Substitutions in a nanobody designed against Haloferacales CheD

The nanobody covered a surface of helices, strands and an adjoining loop on its target, the probable chemoreceptor glutamine deamidase CheD from Haloferacales. All structures and binding outcomes described here were predictions drawn from modelled interfaces, not measurements.

Target sequence: MTRDRQRRSSAQLKQVGIAEYAVVTDETVLSTSGVGSCLGIVLRDSFNDVSGLIHVMLPTAEESRDGNPAKFVDTGLPLLIEEMVEAGASKRRLEGWVVGGSEMLSFSSDGDSIGGRNIAAAKQGFKQYGIDVAGTDVGGSHGRSIRFDPASESVSIQTAADNTTQTI

Starting nanobody sequence: QVQLQESGGGLVQPGGSLRLSCAASGFNLNDGPTYWVRQAPEKGLEWVSTILAIGDATYYKDSVKGRFTVSRDNAKNTLYLQMNSLKPEDAAQYYCARKNASTGEYPYRGQGTQVTVSS

Predicted structure:
């Protein structure tokens, strides 16, 4: 028996914090919580067995002095893609899930919501980089926690208010 | 064998400039993101800048924006960091690096090059 592919471990979990990302090449579950107006974005190349999760906060880097590219949809998405390609993914095979973008309460003077702008930026990024949409769970007025299981290729979403779980 | 070798450090006065180089061998710098990171004595590694392969997009830690510029010469397989308006807090050992995206660490780097800014 060769060890060319990693052994499956159902106990392994990688937590991804706000404005962070991770890429895995085994069956480690990727998880992030605290997704309100932010987005969790999962990318997967099922053929090469490469998965990535990024937790972005804002739609564009121009909105902040923070230089961390993982904080923004427009800079974080290409960063995640390049890290996945370095780990063995093919850009042409990427599919993705977009989760979050809740409409948090805002005063009427702000115009567009952060959640809505994040969703729009993710849609634009998926088009720009040719990423097939595998699933979405966006909008609403509730917080979310996300788990992506590479073995089942599914995103599980737990809604903070009632602890229900759905899969997409 | 994969290697990164940093050079170009030295002693400068506050407000001075240095240009760091990072020669890569055994792999191409344009096949993924490359980082400049730095380490002051008894501190952890601190991210300074990133250059992507796609479109040569560049990103900087807030405290160095407008003063530092990262660039890549693909023909020479060499990364550069132009550092202008240097401050005492920029003094550190500087490394060019590749990230392990599973851990978030920078295990793939050279020996570094020392930047010292006299006050």
């Amino acid at each position: 028996m060769t060890r060319d592919r990693q052994r499956r471990s159902s106990a392994q979990l990688k937590q991804v914090g706000i404005a962070e990302y991770a890429v895995v090449t085994d069956e480690t579950v990727l998880s992030t919580s605290g997704v309100g107006s932010c987005l969790g974005i999962v990318l997967r190349d099922s053929f090469n067995d490469v998965s990535g999760l990024i937790h972005v906060m804002l739609p564009t880097a121009e909105e902040s002095r923070d230089g961390n590219p993982a904080k923004f949809v427009d800079t974080g998405l290409p960063l995640l893609i390049e890290e996945m390609v370095e780990a063995g993914a093919s850009k042409r095979r990427l599919e993705g899930w977009v989760v979050g973008g809740s409409e948090m309460l805002s005063f009427s003077s702000d115009g567009d919501s952060i959640g809505g702008r994040n969703i729009a930026a993710a849609k634009q990024g998926f088009k720009q980089y040719g990423i097939d949409v595998a699933g979405t769970d966006v909008g609403g007025s509730h917080g979310r926690s996300i788990r992506f299981d590479p073995a089942s290729e599914s995103v599980s979403i737990q809604t903070a208010a009632d602890n229900t779980t759905q899969t997409i | 064998q994969v290697q990164l070798q940093e050079s170009g450090g030295g002693l400068v006065q506050p407000g001075g400039s240095l240009r760091l180089s990072c020669a890569a061998s055994g792999f191409n710098l344009n096949d993924g993101p490359t980082y400049w990171v730095r380490q002051a004595p008894e501190k952890g590694l601190e991210w300074v800048s990133t250059i992507l392969a796609i479109g040569d997009a560049t990103y900087y830690k807030d405290s160095v924006k407008g003063r530092f510029t990262v660039s890549r010469d693909n023909a020479k397989n060499t990364l550069y960091l132009q550092m202008n308006s240097l401050k005492p807090e920029d003094a550190a050992q500087y490394y060019c690096a590749r990230k392990n995206a599973s851990t978030g660490e920078y295990p793939y780097r050279g020996q570094g090059t020392q930047v010292t800014v006299s006050s």

Residues were numbered sequentially along each chain, without an antibody numbering scheme. In the starting model, the binder's first two complementarity-determining loops, CDR1 and CDR2, lay against a target helix bearing Pro78, Leu79, Glu82 and Glu83. CDR3 reached the target's strands at Lys14, Tyr21 and Val23, and the framework met the target loop from Arg65 to Pro69. A script chose the substitutions, and each candidate was built from and compared with the incumbent, the best design up to that point.

Candidate L52I+I54L+S102G showed a large loss in predicted affinity and could not be placed reliably on the target. Binder Leu52 and Ile54 had rested on the helix around target Glu82, while the backbone of binder Ser102 had hydrogen-bonded to target Lys14. Altered branching may have spoiled the CDR2 fit, or glycine may have loosened CDR3. The starting design was retained.

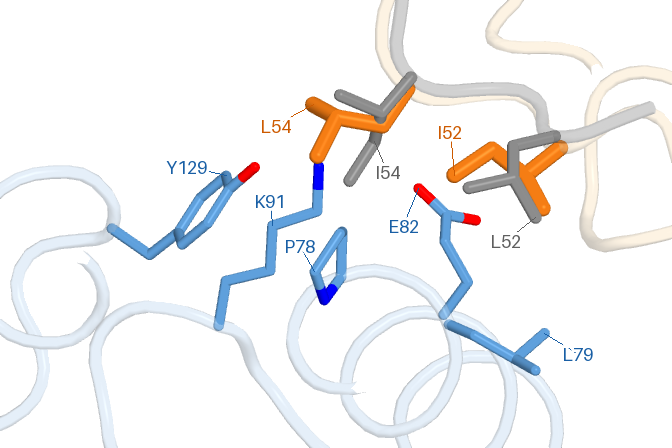
L52I and I54L near target Pro78, Leu79 and Glu82, with old side chains gray, new ones orange and target residues blue. These views use one predicted model apiece and draw its polar contacts as dashes; some don't hold up in repeat predictions, and the text doesn't count them.

For Y35K+I54R+R98H, predicted affinity was sharply down, again without a dependable binding mode. Binder Tyr35 had hydrogen-bonded to target Tyr21 and Glu83, Ile54 had packed against target Glu82, and Arg98 had formed a salt bridge with target Glu86. Histidine, short and mostly neutral, would replace that bridge poorly, and new positive charges apparently did not compensate, despite the acidic helix.

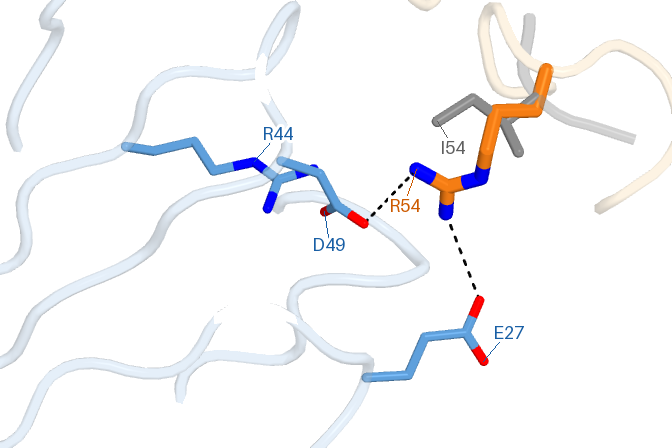
I54R with target Glu27, Arg44 and Asp49, the old binder superimposed on the new pose.

If given L52V+A53V+I54V, the binder was expected to hold the target less strongly. The CDR2 backbone at positions 53 and 54 still hydrogen-bonded to target Glu82, but Val52 no longer reached target Pro78 and Leu79 as leucine had. That lost hydrophobic packing was a plausible cause, although it was not tested separately.

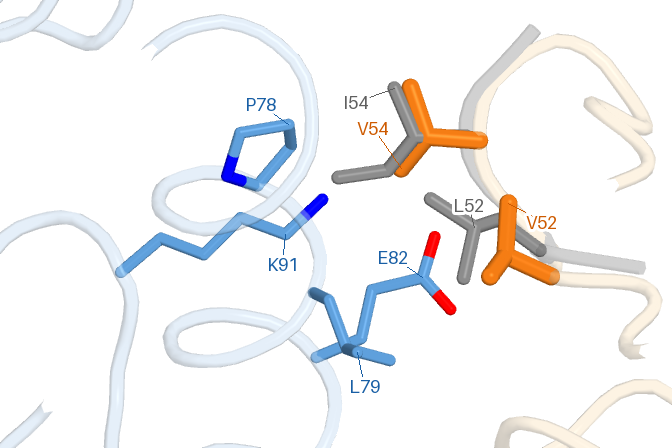
L52V and I54V beside target Pro78, Leu79 and Glu82.

What D31S produced was tighter predicted binding, and this candidate became the incumbent. Binder Asp31, in CDR1, had made no persistent contact, and serine only grazed target Glu86. Removing a negative charge near an acidic surface may have helped in this background, but the contacts offered little explanation.

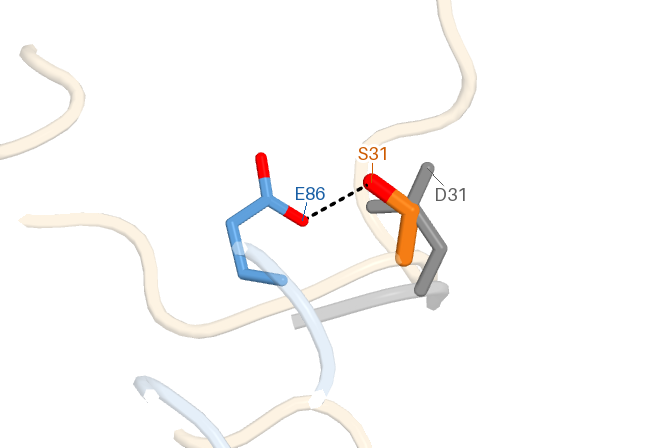
D31S beside target Glu86.

With T34N+N100D+S102Y, computed affinity increased, and all three substitutions were carried forward. In the incumbent's model, CDR3 Ser102 had shared a backbone hydrogen bond with target Val23. Tyr102 instead bonded through its backbone to target Lys14 and packed against target Lys14 and Val24, whose aliphatic carbons suit an aromatic ring. Binder Ile54 also gained packing against target Pro78 and Ile81. Binder positions 34 and 100 had no lasting contact before or after, so tyrosine was the likeliest contributor, though indirect effects remained possible.

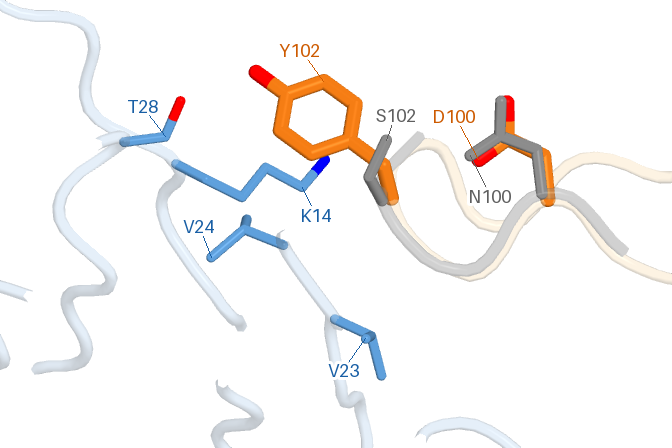
S102Y and N100D with target Lys14, Val23 and Val24.

Candidate G55E+K99A+Y102T showed a large loss in modelled affinity, with no trustworthy placement on the target. It removed the hydrogen bond from binder Lys99 to target Tyr21, along with the ring that had covered target Lys14 and Val24. Binder Gly55, in CDR2, had made no stable contact. Stripping both CDR3 side chains may have undone the hold on the strands.

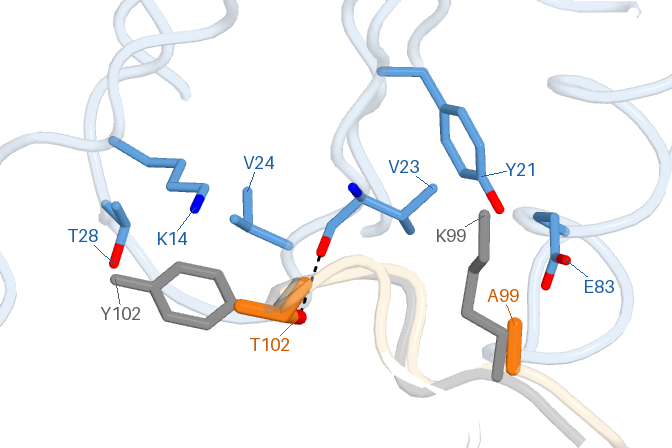
Y102T and K99A near target Lys14, Tyr21 and Val24.

For Y59W, computed affinity was far down. Like the CDR2 tyrosine it replaced, tryptophan lay against target Pro69 and Thr75, but binder Ile54 lost its packing against target Pro78 and Ile81. The larger ring may have shifted CDR2 along the helix, preserving local contacts at the expense of more distant ones.

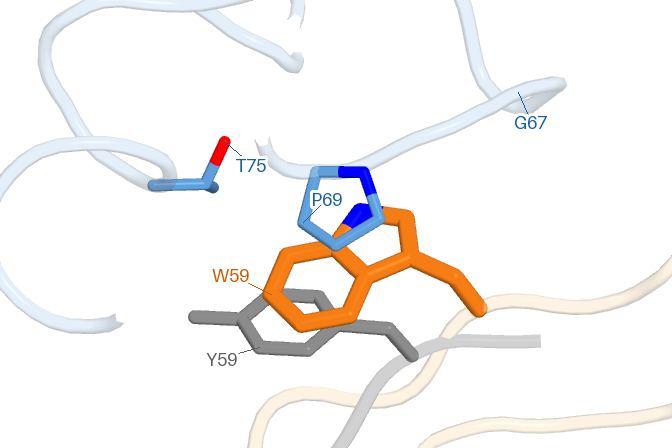
Y59W beside target Gly67, Pro69 and Thr75.

If changed by S31D+A57S+Y102T, the nanobody was predicted to bind less strongly. Thr102 kept the backbone bond to target Lys14 and added a hydrogen bond to the backbone of target Val23, but lost tyrosine's packing. Binder position 31 remained marginal, and position 57 in CDR2 stayed out of contact. The new bond, even with added packing of binder Lys99 against target Tyr21, seemed insufficient to replace the ring.

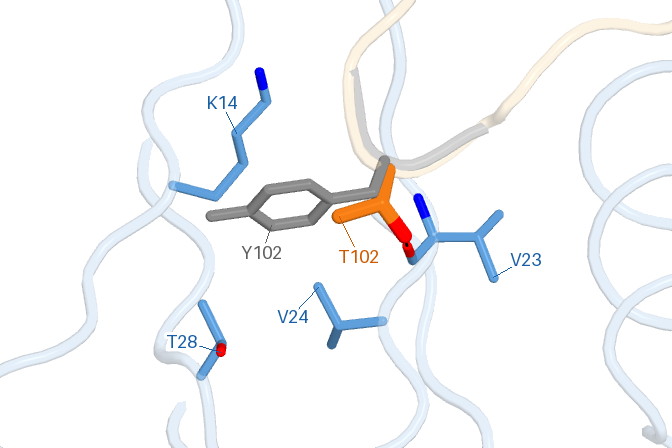
Y102T with target Lys14, Val23 and Val24.

What N28T+S31D+Y102T produced was weaker modelled binding. Neither new CDR1 residue engaged the target steadily, and Thr102 made only a hydrogen bond to the backbone of target Val23. Binder Lys99 again settled against target Tyr21, while binder Ile54 parted from target Ile81. Because this candidate shared both S31D and Y102T with the preceding one, the pair could not separate their effects.

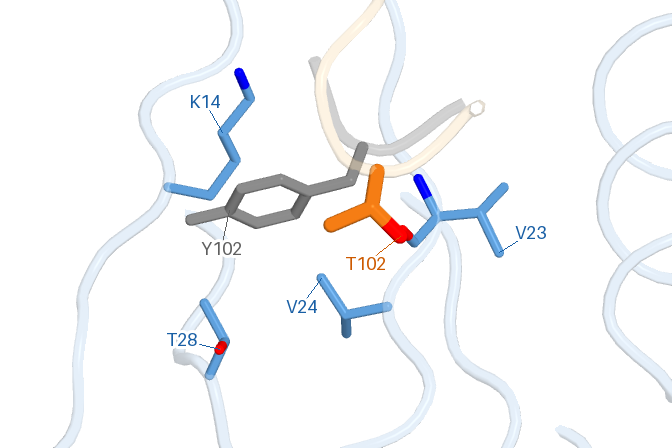
Y102T near target Lys14, Val23, Val24 and Thr28.

With P33R, predicted affinity decreased greatly, and no convincing complex emerged. Binder Pro33, in CDR1, had nestled against target Leu79, Glu82 and Glu83. Arginine could in principle pair with those glutamates, but its long, flexible side chain probably could not stand in for the compact ring.

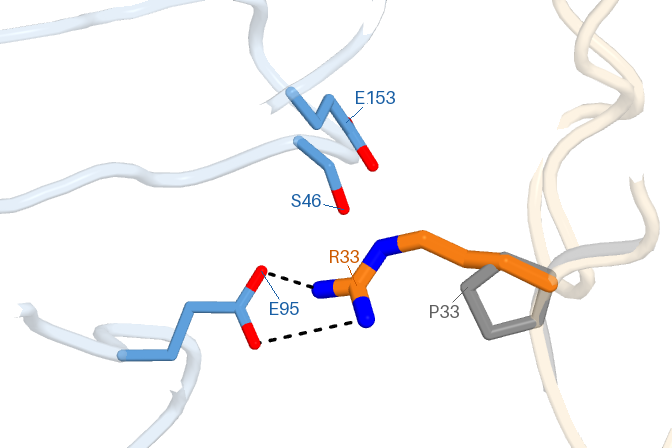
P33R with target Ser46, Glu95 and Glu153, the old binder superimposed on the new pose.

Candidate P33L showed a large loss in computed affinity and left the binding mode uncertain. A hydrophobic side chain thus did no more than a charged one to secure the seat on the target helix. Together, the two results suggested that proline's small size or its restraint of the CDR1 backbone was what mattered.

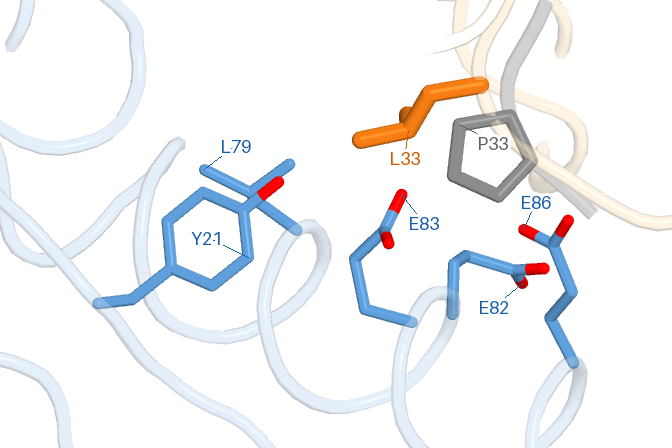
P33L near target Leu79, Glu82 and Glu83.

For A53V+G55E+Y106F, predicted affinity was up, making this candidate the incumbent. Binder Val53 kept alanine's backbone hydrogen bond to target Glu82 and added packing against it. Glu55 hydrogen-bonded to target Gln128, which glycine had not reached, while position 106 in CDR3 stayed off the interface. The credit could not be divided, but A53V and G55E had each appeared in a losing candidate, showing that a poor combination need not condemn all its members.

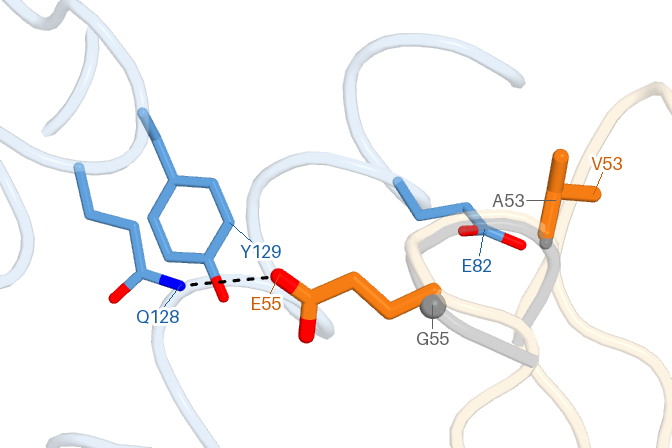
A53V and G55E with target Glu82, Gln128 and Tyr129.

If given S31N, the binder was expected to hold the target about as strongly as before, and serine was kept. Both neutral polar side chains merely brushed target Glu86, consistent with a tolerant position at the rim.

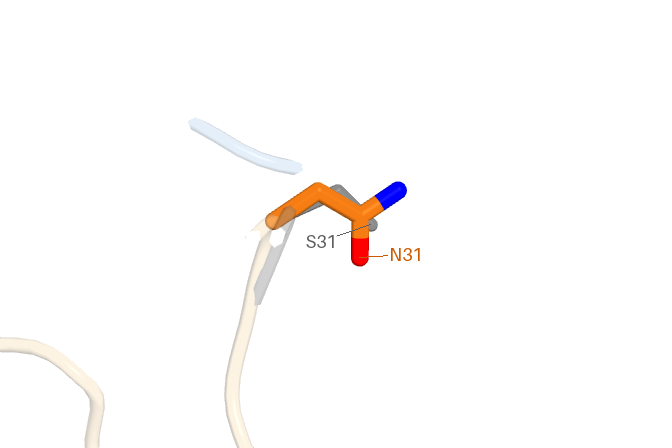
S31N, with no target residue close enough to be drawn.

What S31D produced was essentially unaltered predicted binding, so serine again remained. Aspartate put a negative charge near target Glu86, which serine had only skimmed, yet no clear penalty followed. The earlier benefit of D31S therefore appeared to depend on the rest of the design, in a way the contacts did not explain.

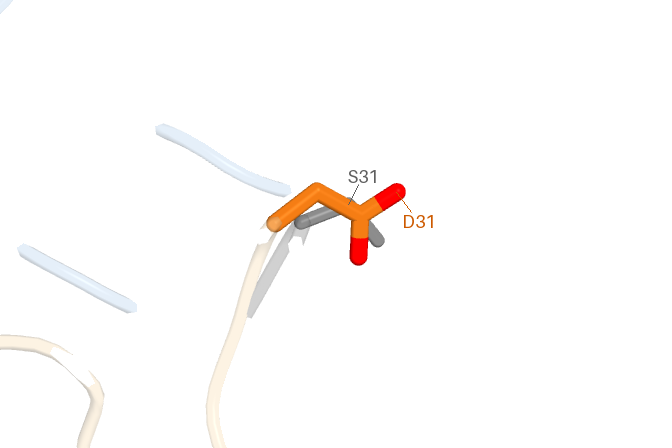
S31D, with no target residue within drawing distance.

With E55M, modelled affinity stayed roughly level, and Glu55 was retained. Methionine gave up the hydrogen bond to target Gln128, packed against target Pro78, Ile81, Lys91 and Tyr129, and bonded through its backbone to target Glu82. Binder Ile54 exchanged target Pro78 and Ile81 for Val85, binder Val53 lost its packing against target Glu82, and binder Tyr59 gained a hydrogen bond to the backbone of target Thr75. Methionine seemed largely to take over surface its neighbour had covered, with gains and losses cancelling.

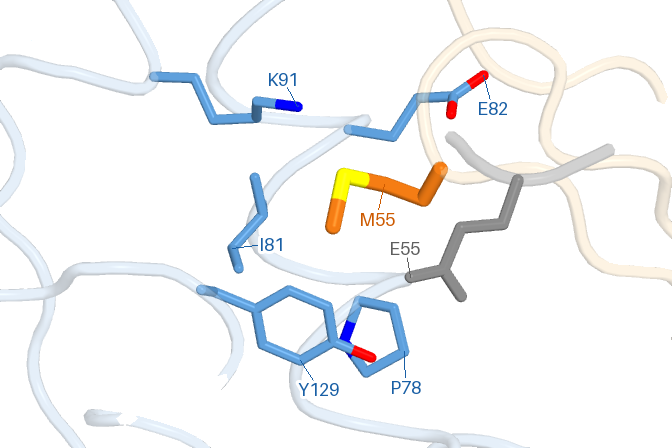
E55M with target Pro78, Ile81, Lys91 and Tyr129, the old binder superimposed on the new pose.

Candidate V53A+E55D+Y102T showed a large loss in predicted affinity. Binder Ala53 kept only the backbone bond to target Glu82, the shorter Asp55 did not reach target Gln128, and binder Ile54 lost target Pro78 and Ile81. Thr102 replaced tyrosine's contacts with a hydrogen bond to the backbone of target Val23. Shrinking side chains on both helix and strands probably accounted for the size of the decline.

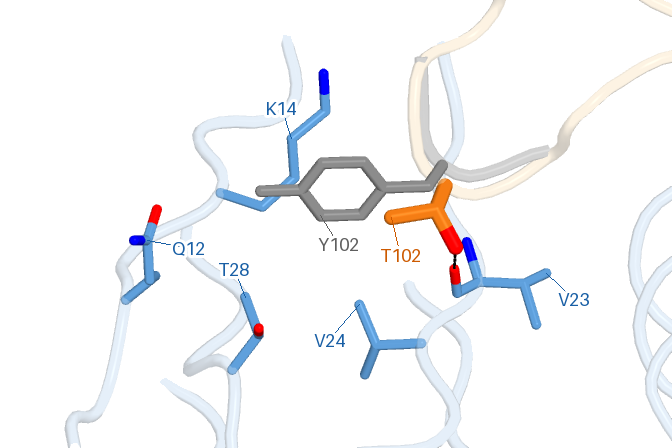
Y102T with target Gln12, Lys14, Val23 and Val24.

For E55N+K99R+Y102T, computed affinity was steeply down. Binder Arg99 preserved lysine's hydrogen bond to target Tyr21, also bonding to that residue's backbone and packing against it. However, Asn55 lost target Gln128 and scarcely met target Tyr129, and binder Ile54 left target Pro78. Thr102 hydrogen-bonded to target Lys14 and Val23 without tyrosine's packing. Arginine's extra contacts apparently did not offset these losses.

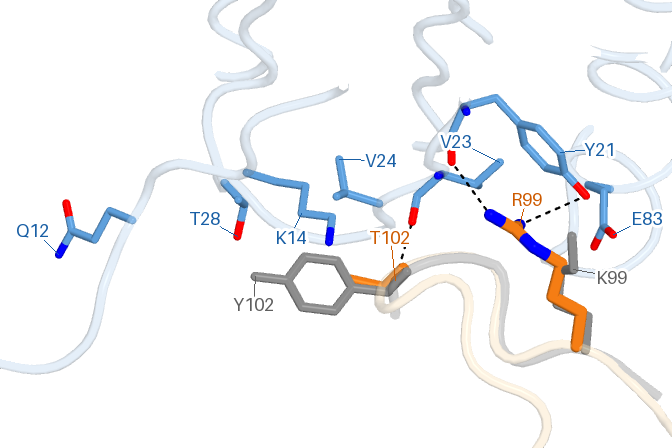
Y102T and K99R near target Lys14, Tyr21, Val23 and Val24.

The best design overall carried D31S+T34N+A53V+G55E+N100D+S102Y+Y106F. Its interface was modelled with confidence, and it was predicted to bind far better than the starting nanobody.

Final nanobody sequence: QVQLQESGGGLVQPGGSLRLSCAASGFNLNSGPNYWVRQAPEKGLEWVSTILVIEDATYYKDSVKGRFTVSRDNAKNTLYLQMNSLKPEDAAQYYCARKDAYTGEFPYRGQGTQVTVSS

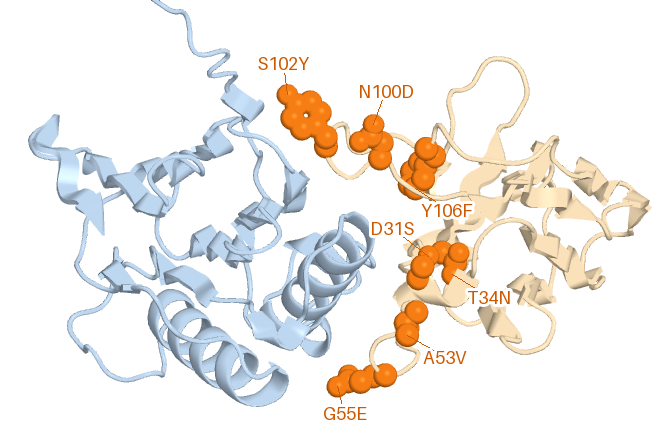
The final complex, with the target pale blue, the binder pale orange and side chains differing from the start as orange spheres.

On the target helix, the predictions favored close nonpolar packing: binder Pro33, followed in CDR2 by Leu52, Val53 and Ile54, with the loop's backbone hydrogen-bonded to target Glu82. Binder position 55 accepted a long side chain, either glutamate or methionine, and position 59 preferred tyrosine to tryptophan. On the strands, the favored design set binder Lys99 against target Tyr21, Ala101 against target Val23, and aromatic Tyr102 over target Lys14 and Val24. It also kept the hydrogen bonds of binder Tyr35, the salt bridge from binder Arg98 to target Glu86, and the loop contacts of framework Trp47, Asp62 and Lys65, three residues never varied.

The predictions most clearly disfavored larger side chains at binder positions 33 and 59. Every candidate that replaced binder Leu52 with a beta-branched residue, altered Lys99 or exchanged Tyr102 for threonine also lost, as did the one replacing Tyr35 and Arg98, although these changes were tested only in combination. Overall, the models favored side chains that extended the contact surface while leaving their neighbours' packing intact.